Fitting a nanobody to acireductone dioxygenase

On one side of acireductone dioxygenase from Cryptococcus neoformans, several strands, a stretch of helix and the neighbouring loops form a surface of mixed charged, aromatic and aliphatic side chains. This was the surface covered by a 123-residue nanobody, modified a few swaps at a time. Each trial was built on and compared with the best design so far, called the baseline. All structures and outcomes were computed rather than measured, so they are best read as informed guesses.

Target sequence: MKAYIYDDKPGDQRLPHDTGIDIPEPTLAKLGVVYQRIPIDSEGAWESKIDEFAKERGYKNRDRITVTREGLGEAYEEKIKSFFDEHLHEDEEIRYILAGSGYFDIRGAEGVHEEQWIRIALEAGDLIVLPAGIYHRFTVDSANTITAMRLFQDEPKWTPYSRKADGTDKLGSRDKYLETVRVGVTA

Starting nanobody: QLQLQESGPGLVKPSETLSLTCTVSGGSVLSGDAAWGWIRQPPGKGLEWIGDIYFDRETNYNPSLENRVTISVDTSKNQFSLKLSSVTAADTAVYYCARRRLGWEGSGGYDVRGQGTLVTVSS

Here is the predicted structure of the unmutated complex.
């Protein structure tokens, strides 16, 4: 898994935007990001490992999402722009990459690259959990294709709260996230 | 505005097949960013997921029901359907059809649901 500081330059969101400043996994863990590598083997052992991960964390439901130009048709460009709006959720977001590639961008917090964008390059076999209250966004890369398993708790709070909207910074889940990062308990 | 409407018999005899149809209006069952599902609520109990059918006709069924369930789509009528074979009194419930939006972000649950139809299994 590769992560780095995003360059903040204008242009196509699907380009790498790589400053060359790498971000190690322990730093992502301080921001509450959970990462695990579960390679997709031809024998299917990855399925059992995903089941164990889901059971341990109480994820009771799952589905499959493919983001491609073919699958989204004429709506493709509008849809990929919408995924790139900076937002947070009041529940964690879990993705296991089955095929293709893309980027999660996450915001640094006080003491850990505050307000910088960190870009996480996703590829098949990557399992990532973003904590409730973290500001983030998603994009495909220039290959314009990614397939992921989405994992869910039984009654998730799915509403995306745009950072541009009034009141998002005042949500209790946002305050709880920031306190967790400050004390370093979730890393 | 997307709307879903269940139709079918409200009374089914034991051992027969329960058959329901969901008519989709204001949208298409061929939409590549949606899955189409059936759920039910037995009297006095919580909701039970039955299964989904995806744009490419792949299905995903509740393992406890999979031997008795068939979900299919009729693109010419913009409908999808449920068949549940060998019913018993335990299959009496309010049945709902529903749409699940498939996207990178957003709900993993159903965002549009029909009003529901009561199906009673009785002699």
């Amino acid at each position: 898994m590769k992560a780095y500081i995003y360059d903040d330059k204008p242009g196509d969101q699907r380009l790498p935007h790589d400053t060359g400043i790498d971000i190690p996994e322990p730093t992502l863990a301080k921001l509450g990001v959970v990462y695990q590598r579960i390679p997709i083997d031809s024998e299917g052992a990855w399925e059992s490992k995903i089941d164990e991960f889901a059971k341990e964390r109480g994820y009771k439901n799952r589905d499959r999402i493919t983001v491609t130009r073919e699958g989204l048709g004429e709506a493709y460009e509008e849809k990929i722009k919408s995924f790139f709006d900076e937002h947070l959720h009041e529940d964690e977001e879990i993705r296991y990459i089955l095929a293709g590639s893309g980027y999660f961008d996450i915001r640094g917090a006080e003491g850990v690259h505050e307000e910088q964008w960190i870009r996480i390059a996703l590829e098949a076999g990557d399992l990532i959990v973003l904590p409730a209250g973290i500001y983030h966004r998603f994009t495909v890369d220039s290959a314009n294709t990614i397939t992921a398993m989405r994992l869910f708790q039984d009654e998730p709070k799915w509403t995306p709260y745009s950072r541009k909207a009034d009141g998002t910074d005042k949500l209790g889940s946002r305050d709880k996230y920031l306190e967790t990062v400050r004390v370093g308990v979730t890393a | 505005q997307l709307q879903l409407q269940e139709s079918g018999p409200g009374l089914v005899k034991p051992s027969e097949t329960l058959s329901l149809t969901c008519t989709v209006s204001g949208g298409s069952v061929l939409s590549g960013d949606a899955a189409w599902g059936w759920i039910r609520q037995p009297p006095g109990k919580g909701l039970e997921w039955i299964g989904d059918i995806y744009f490419d006709r792949e299905t995903n069924y509740n393992p406890s029901l999979e031997n008795r369930v068939t979900i299919s789509v009729d693109t010419s009528k913009n409908q999808f359907s449920l068949k549940l074979s060998s019913v018993t009194a335990a299959d009496t419930a309010v049945y709902y059809c529903a749409r699940r939006r498939l996207g990178w972000e957003g709900s993993g649950g159903y965002d549009v649901r029909g009003q529901g139809t009561l199906v009673t299994v009785s002699s």

Residues are numbered sequentially along each chain, without an antibody numbering scheme. The starting nanobody could not be placed reliably on the target, so there were no initial contacts to compare against.

Trial 1. Computationally, the binder carrying G32A, G103L and E105P bound less well than the baseline. The first swap lay in CDR1 and the others in CDR3, two of the nanobody's three binding loops. Its position on the target remained uncertain, leaving no contacts to explain the loss, and the swaps were dropped.

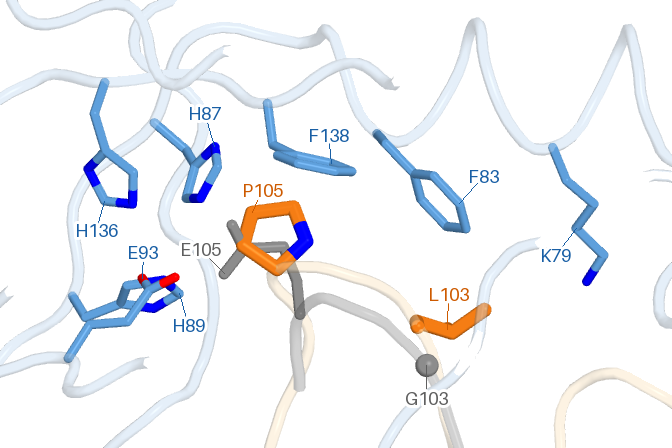
Binder swaps E105P and G103L near target His87, His89 and Glu93, with old side chains in gray, new ones in orange and target residues in blue. Here and below, any dashes link polar atoms that lie close in one sampled model; the text goes by what most predictions agree on, which may be fewer bonds.

Trial 2. Once E105D and S107Q were introduced into CDR3, the predicted interaction stayed about the same. Binder Asp105 hydrogen-bonded to target His87, His89 and His136, but sat close to target Glu93, where repulsion between the acids may have offset those bonds. Binder Gln107 only grazed target Trp158. Neither swap was kept.

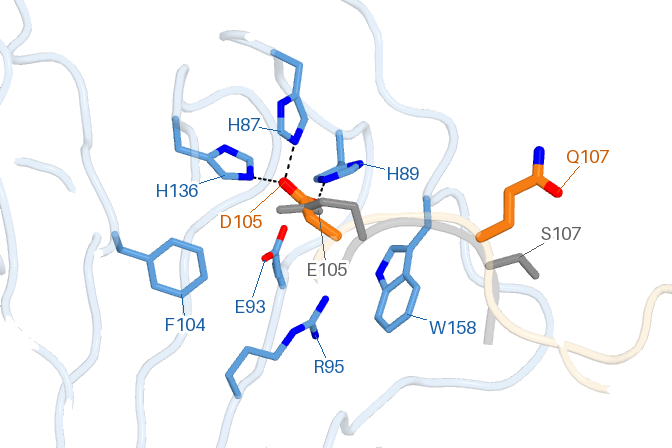
Binder swaps E105D and S107Q with target His87, His89, Glu93, His136 and Trp158.

Trial 3. If tested, the CDR3 pair L102W and W104D would be expected to come out behind the baseline. One swap added bulk, while the other replaced a large aromatic ring with a small acid. No dependable structure showed which mattered, and the baseline stood.

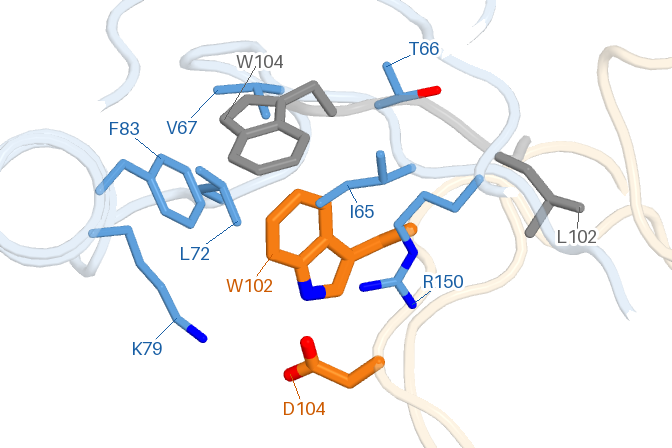
Binder swaps W104D and L102W near target Ile65, Val67 and Phe83, with the old binder laid onto the new pose.

Trial 4. According to the prediction, W104M and G106M made the binder worse at holding the target. Methionine kept position 104 hydrophobic but lacked tryptophan's broad, flat face, and at 106 it added bulk in place of glycine. With the binding geometry unresolved, either could have been responsible, and both were discarded.

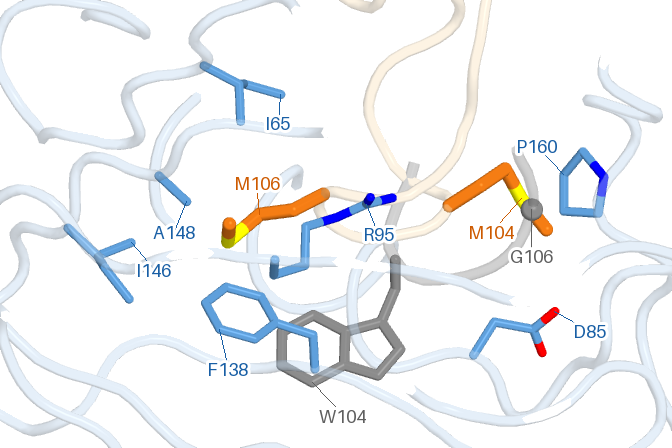
Binder swaps W104M and G106M near target Ile65, Phe138 and Pro160, with the old binder superimposed on the new pose.

Trial 5. With L102K and W104A in the sequence, predicted affinity was lower. Both removed hydrophobic surface from CDR3, a plausible cost, though there were no trustworthy contacts to confirm it. The starting design remained the baseline.

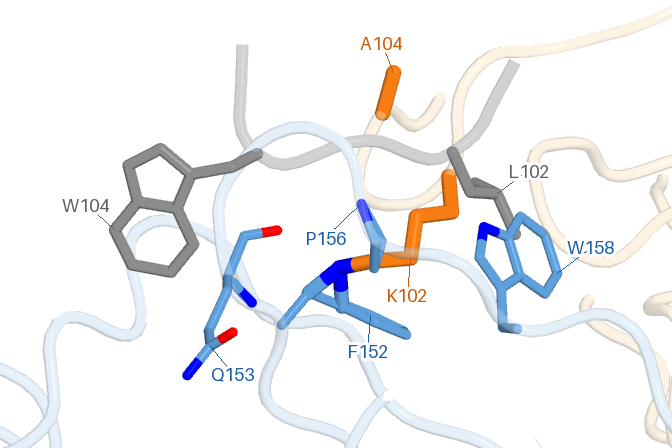
Binder swaps W104A and L102K near target Phe152, Pro156 and Trp158, with the old binder overlaid on the new pose.

Trial 6. The binder carrying W104L and G108Y compared unfavorably with the baseline in computed binding. This CDR3 variant also lacked a clear placement and was set aside. Every replacement of binder Trp104 had now accompanied a loss, suggesting that the ring mattered, although it was never swapped alone.

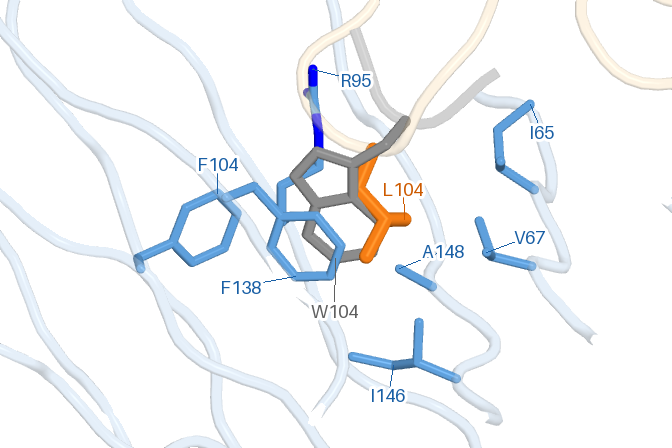
Binder swap W104L among target Ile65, Val67, Phe104, Phe138 and Ile146.

Trial 7. Once E105G and S107G were introduced, the modelled interaction weakened. The swaps created an unbroken run of glycines in CDR3, and such a flexible loop may have been costly to order on binding. No reliable contacts were available to check that idea, and the baseline stayed.

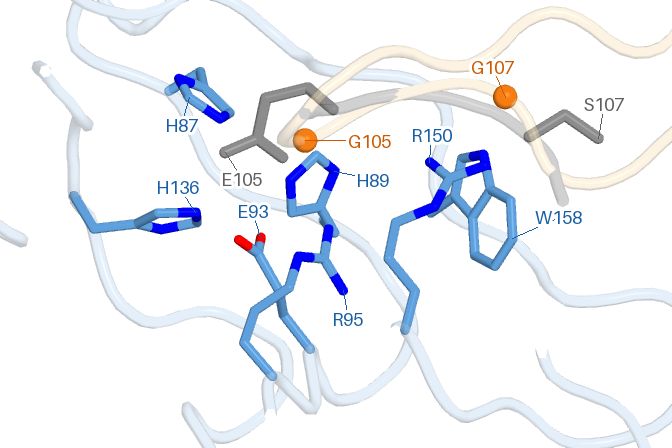
Binder swaps E105G and S107G with target His89, Glu93, Arg150 and Trp158.

Trial 8. In a test, G32Y and G106Y would be expected to trail the baseline. Each put a large ring where there had been no side chain, in CDR1 and CDR3 respectively. The complex was too uncertain to reveal a cause, and neither was retained.

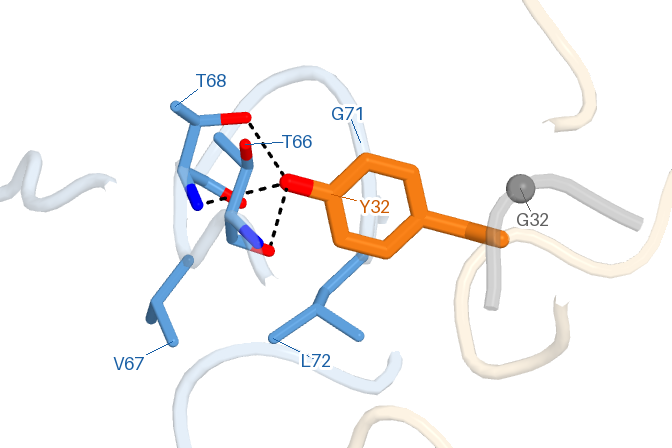
Binder swap G32Y beside target Thr66, Gly71 and Leu72.

Trial 9. According to the prediction, G103L, E105G and S107G made the binder better at holding the target. A defined pose emerged, with backbone hydrogen bonds from binder Leu103 to target Arg150 and from binder Gly105 to target His89. Binder Gly107 lightly brushed target Arg150 and Trp158. Only G103L separated this design from trial 7, so leucine made the difference in this setting, perhaps by restraining the loop. It had not been enough alongside different partners in trial 1. All three swaps entered the baseline.

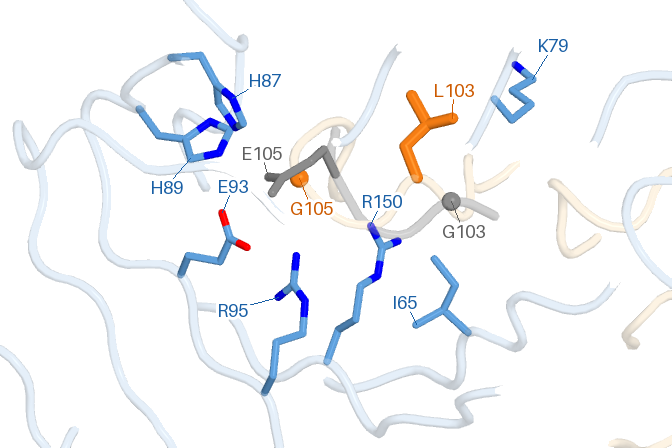
Binder swaps E105G and G103L with target His89, Arg95 and Arg150.

Trial 10. With L103V and G105N in place, predicted affinity was essentially unchanged. Binder Val103 preserved the backbone bond to target Arg150. Binder Asn105 gave up the bond to target His89, instead resting against target Phe83 and hydrogen-bonding to its backbone. Elsewhere, new packing against target Asn61 and Arg62 may have been balanced by lost contacts with target Gly71 and Lys79. The baseline did not change.

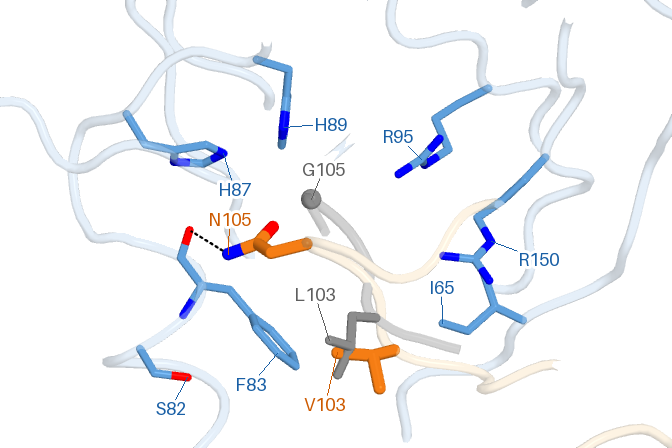
Binder swaps G105N and L103V with target Phe83, His89 and Arg150.

Trial 11. Computationally, the binder carrying L103H and G105L bound more favorably than the baseline. Binder His103 kept the backbone bond to target Arg150 and added packing against target Phe83. Binder Leu105 exchanged the bond to target His89 for contact with target Phe83 and His87. Covering these rings probably helped, though neither swap was isolated and other contacts shifted, including a lost salt bridge between binder Arg100 and target Asp63. Both swaps were carried forward.

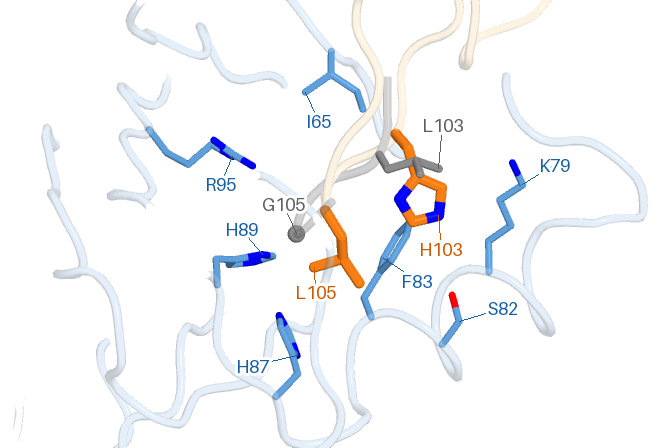
Binder swaps G105L and L103H with target Phe83, His87 and His89.

Trial 12. Once F55Y in CDR2 and G106S and G107P in CDR3 were introduced, the predicted interaction strengthened. Like the phenylalanine before it, binder Tyr55 lay against target Thr66 and Gly71, but it lost touch with Glu70 and hydrogen-bonded to the Gly71 backbone. Binder Ser106 retained glycine's backbone bond to target Arg150. Where glycine had made only glancing contact, binder Pro107 settled against target Trp158 and bonded to Arg150 through its backbone. Binder Leu105 also reached target Pro160. Proline suits aromatic faces and may have stiffened the loop, but the gain belonged to the trio, which joined the baseline.

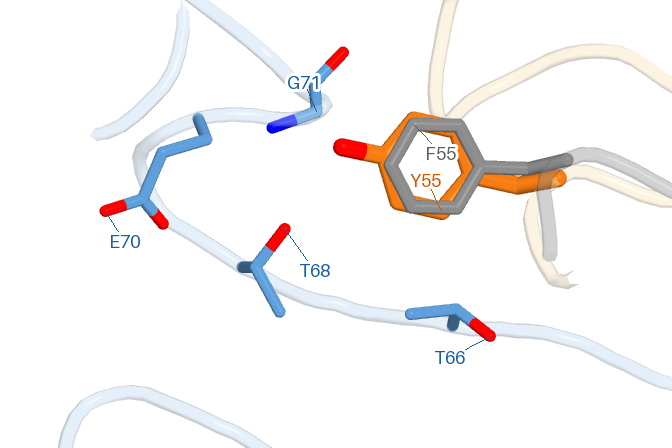
Binder swap F55Y beside target Thr66, Thr68, Glu70 and Gly71.

Trial 13. If tested, D56Q and N60D in CDR2 would be expected to fall far behind the baseline. Binder Asp56 had formed a salt bridge with target Arg64, whereas neutral Gln56 hydrogen-bonded to target Thr66. Binder Asn60 had bonded to the backbone of target Arg62, whereas Asp60 paired with Arg64, as did binder Glu58. The arginine therefore still had acidic partners, and the contacts did not fully explain so large a loss. The position of the acid, or the missing backbone bond, may have mattered. Both swaps were rejected.

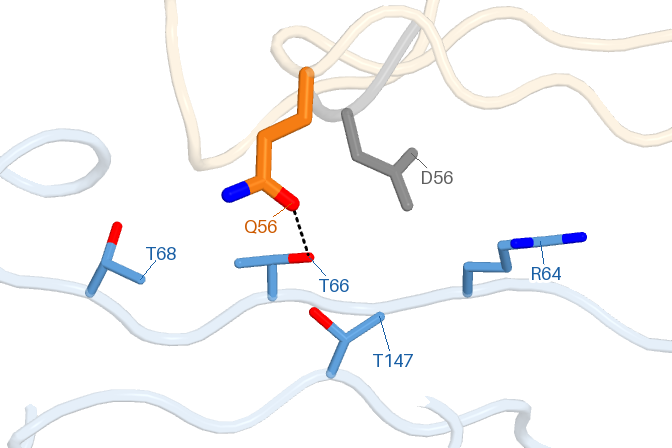
Binder swap D56Q with target Arg64, Thr66 and Thr147.

Trial 14. According to the prediction, G32A in CDR1 and E58G in CDR2 made the binder far better at holding the target. Binder Ala32 kept the backbone-to-backbone bond with target Gly71 and added packing against Gly71 and Leu72, a good setting for a small methyl group. Binder Gly58 surrendered most of glutamate's contact with target Arg64, while binder Asp56 gained contact with target Thr147. Removing the glutamate may have eased crowding between nearby acids. G32A had also been part of the losing set in trial 1, and neither swap could be credited alone. Both were kept.

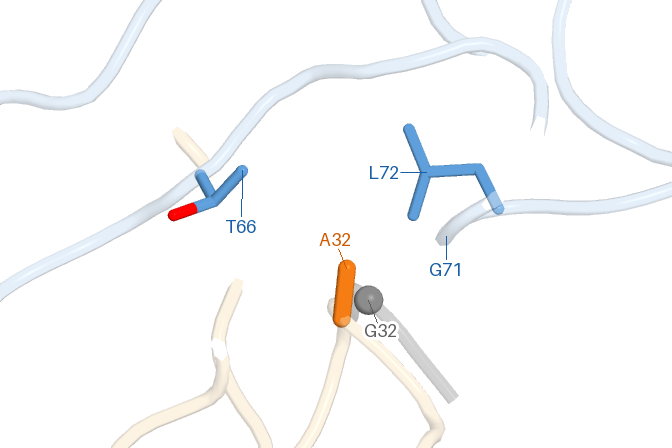
Binder swap G32A beside target Thr66, Gly71 and Leu72.

The best design overall came from trial 14 and carried G32A, F55Y, E58G, G103H, E105L, G106S and S107P relative to the start. Its interface was modelled with confidence, and its predicted binding was far better than the starting nanobody's.

Final sequence: QLQLQESGPGLVKPSETLSLTCTVSGGSVLSADAAWGWIRQPPGKGLEWIGDIYYDRGTNYNPSLENRVTISVDTSKNQFSLKLSSVTAADTAVYYCARRRLHWLSPGGYDVRGQGTLVTVSS

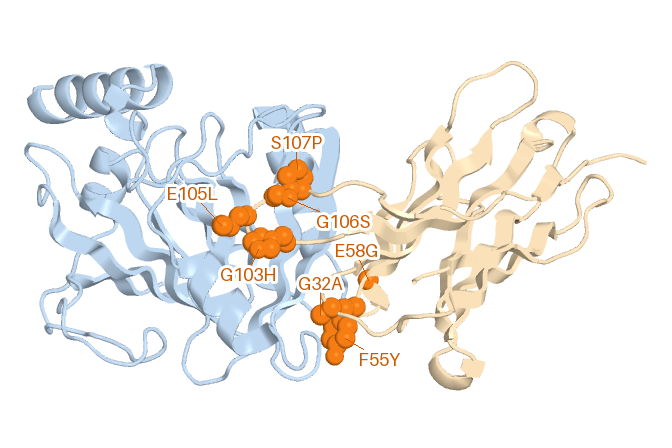
The whole final complex, with the target in pale blue, the binder in pale orange and side chains that differ from the start as orange spheres.

The predictions favored a CDR3 built around binder Trp104, which nestled among target Ile65, Val67, Phe83, Phe104, Phe138, Ile146 and Ala148 while its backbone bonded to Arg95 and Arg150. Around it, they favored nonpolar or ring-shaped side chains: binder Leu102 against target Ile65, binder His103 and Leu105 against target Phe83, and binder Pro107 against target Trp158. The binder backbone at 103 and 106 also held target Arg150.

Outside CDR3, the favored design placed small Ala32 and aromatic Tyr55 beside target Gly71. Its acids Asp33 and Asp56 met target Lys79 and Arg64 respectively, and its neutral Asn60 bonded to the backbone of target Arg62. With the caveat that the swaps came in groups, the predictions argued against replacing binder Trp104, putting bulky side chains at 32 or 106, adding CDR3 glycines with no compensating change, or moving the acid from 56 to 60.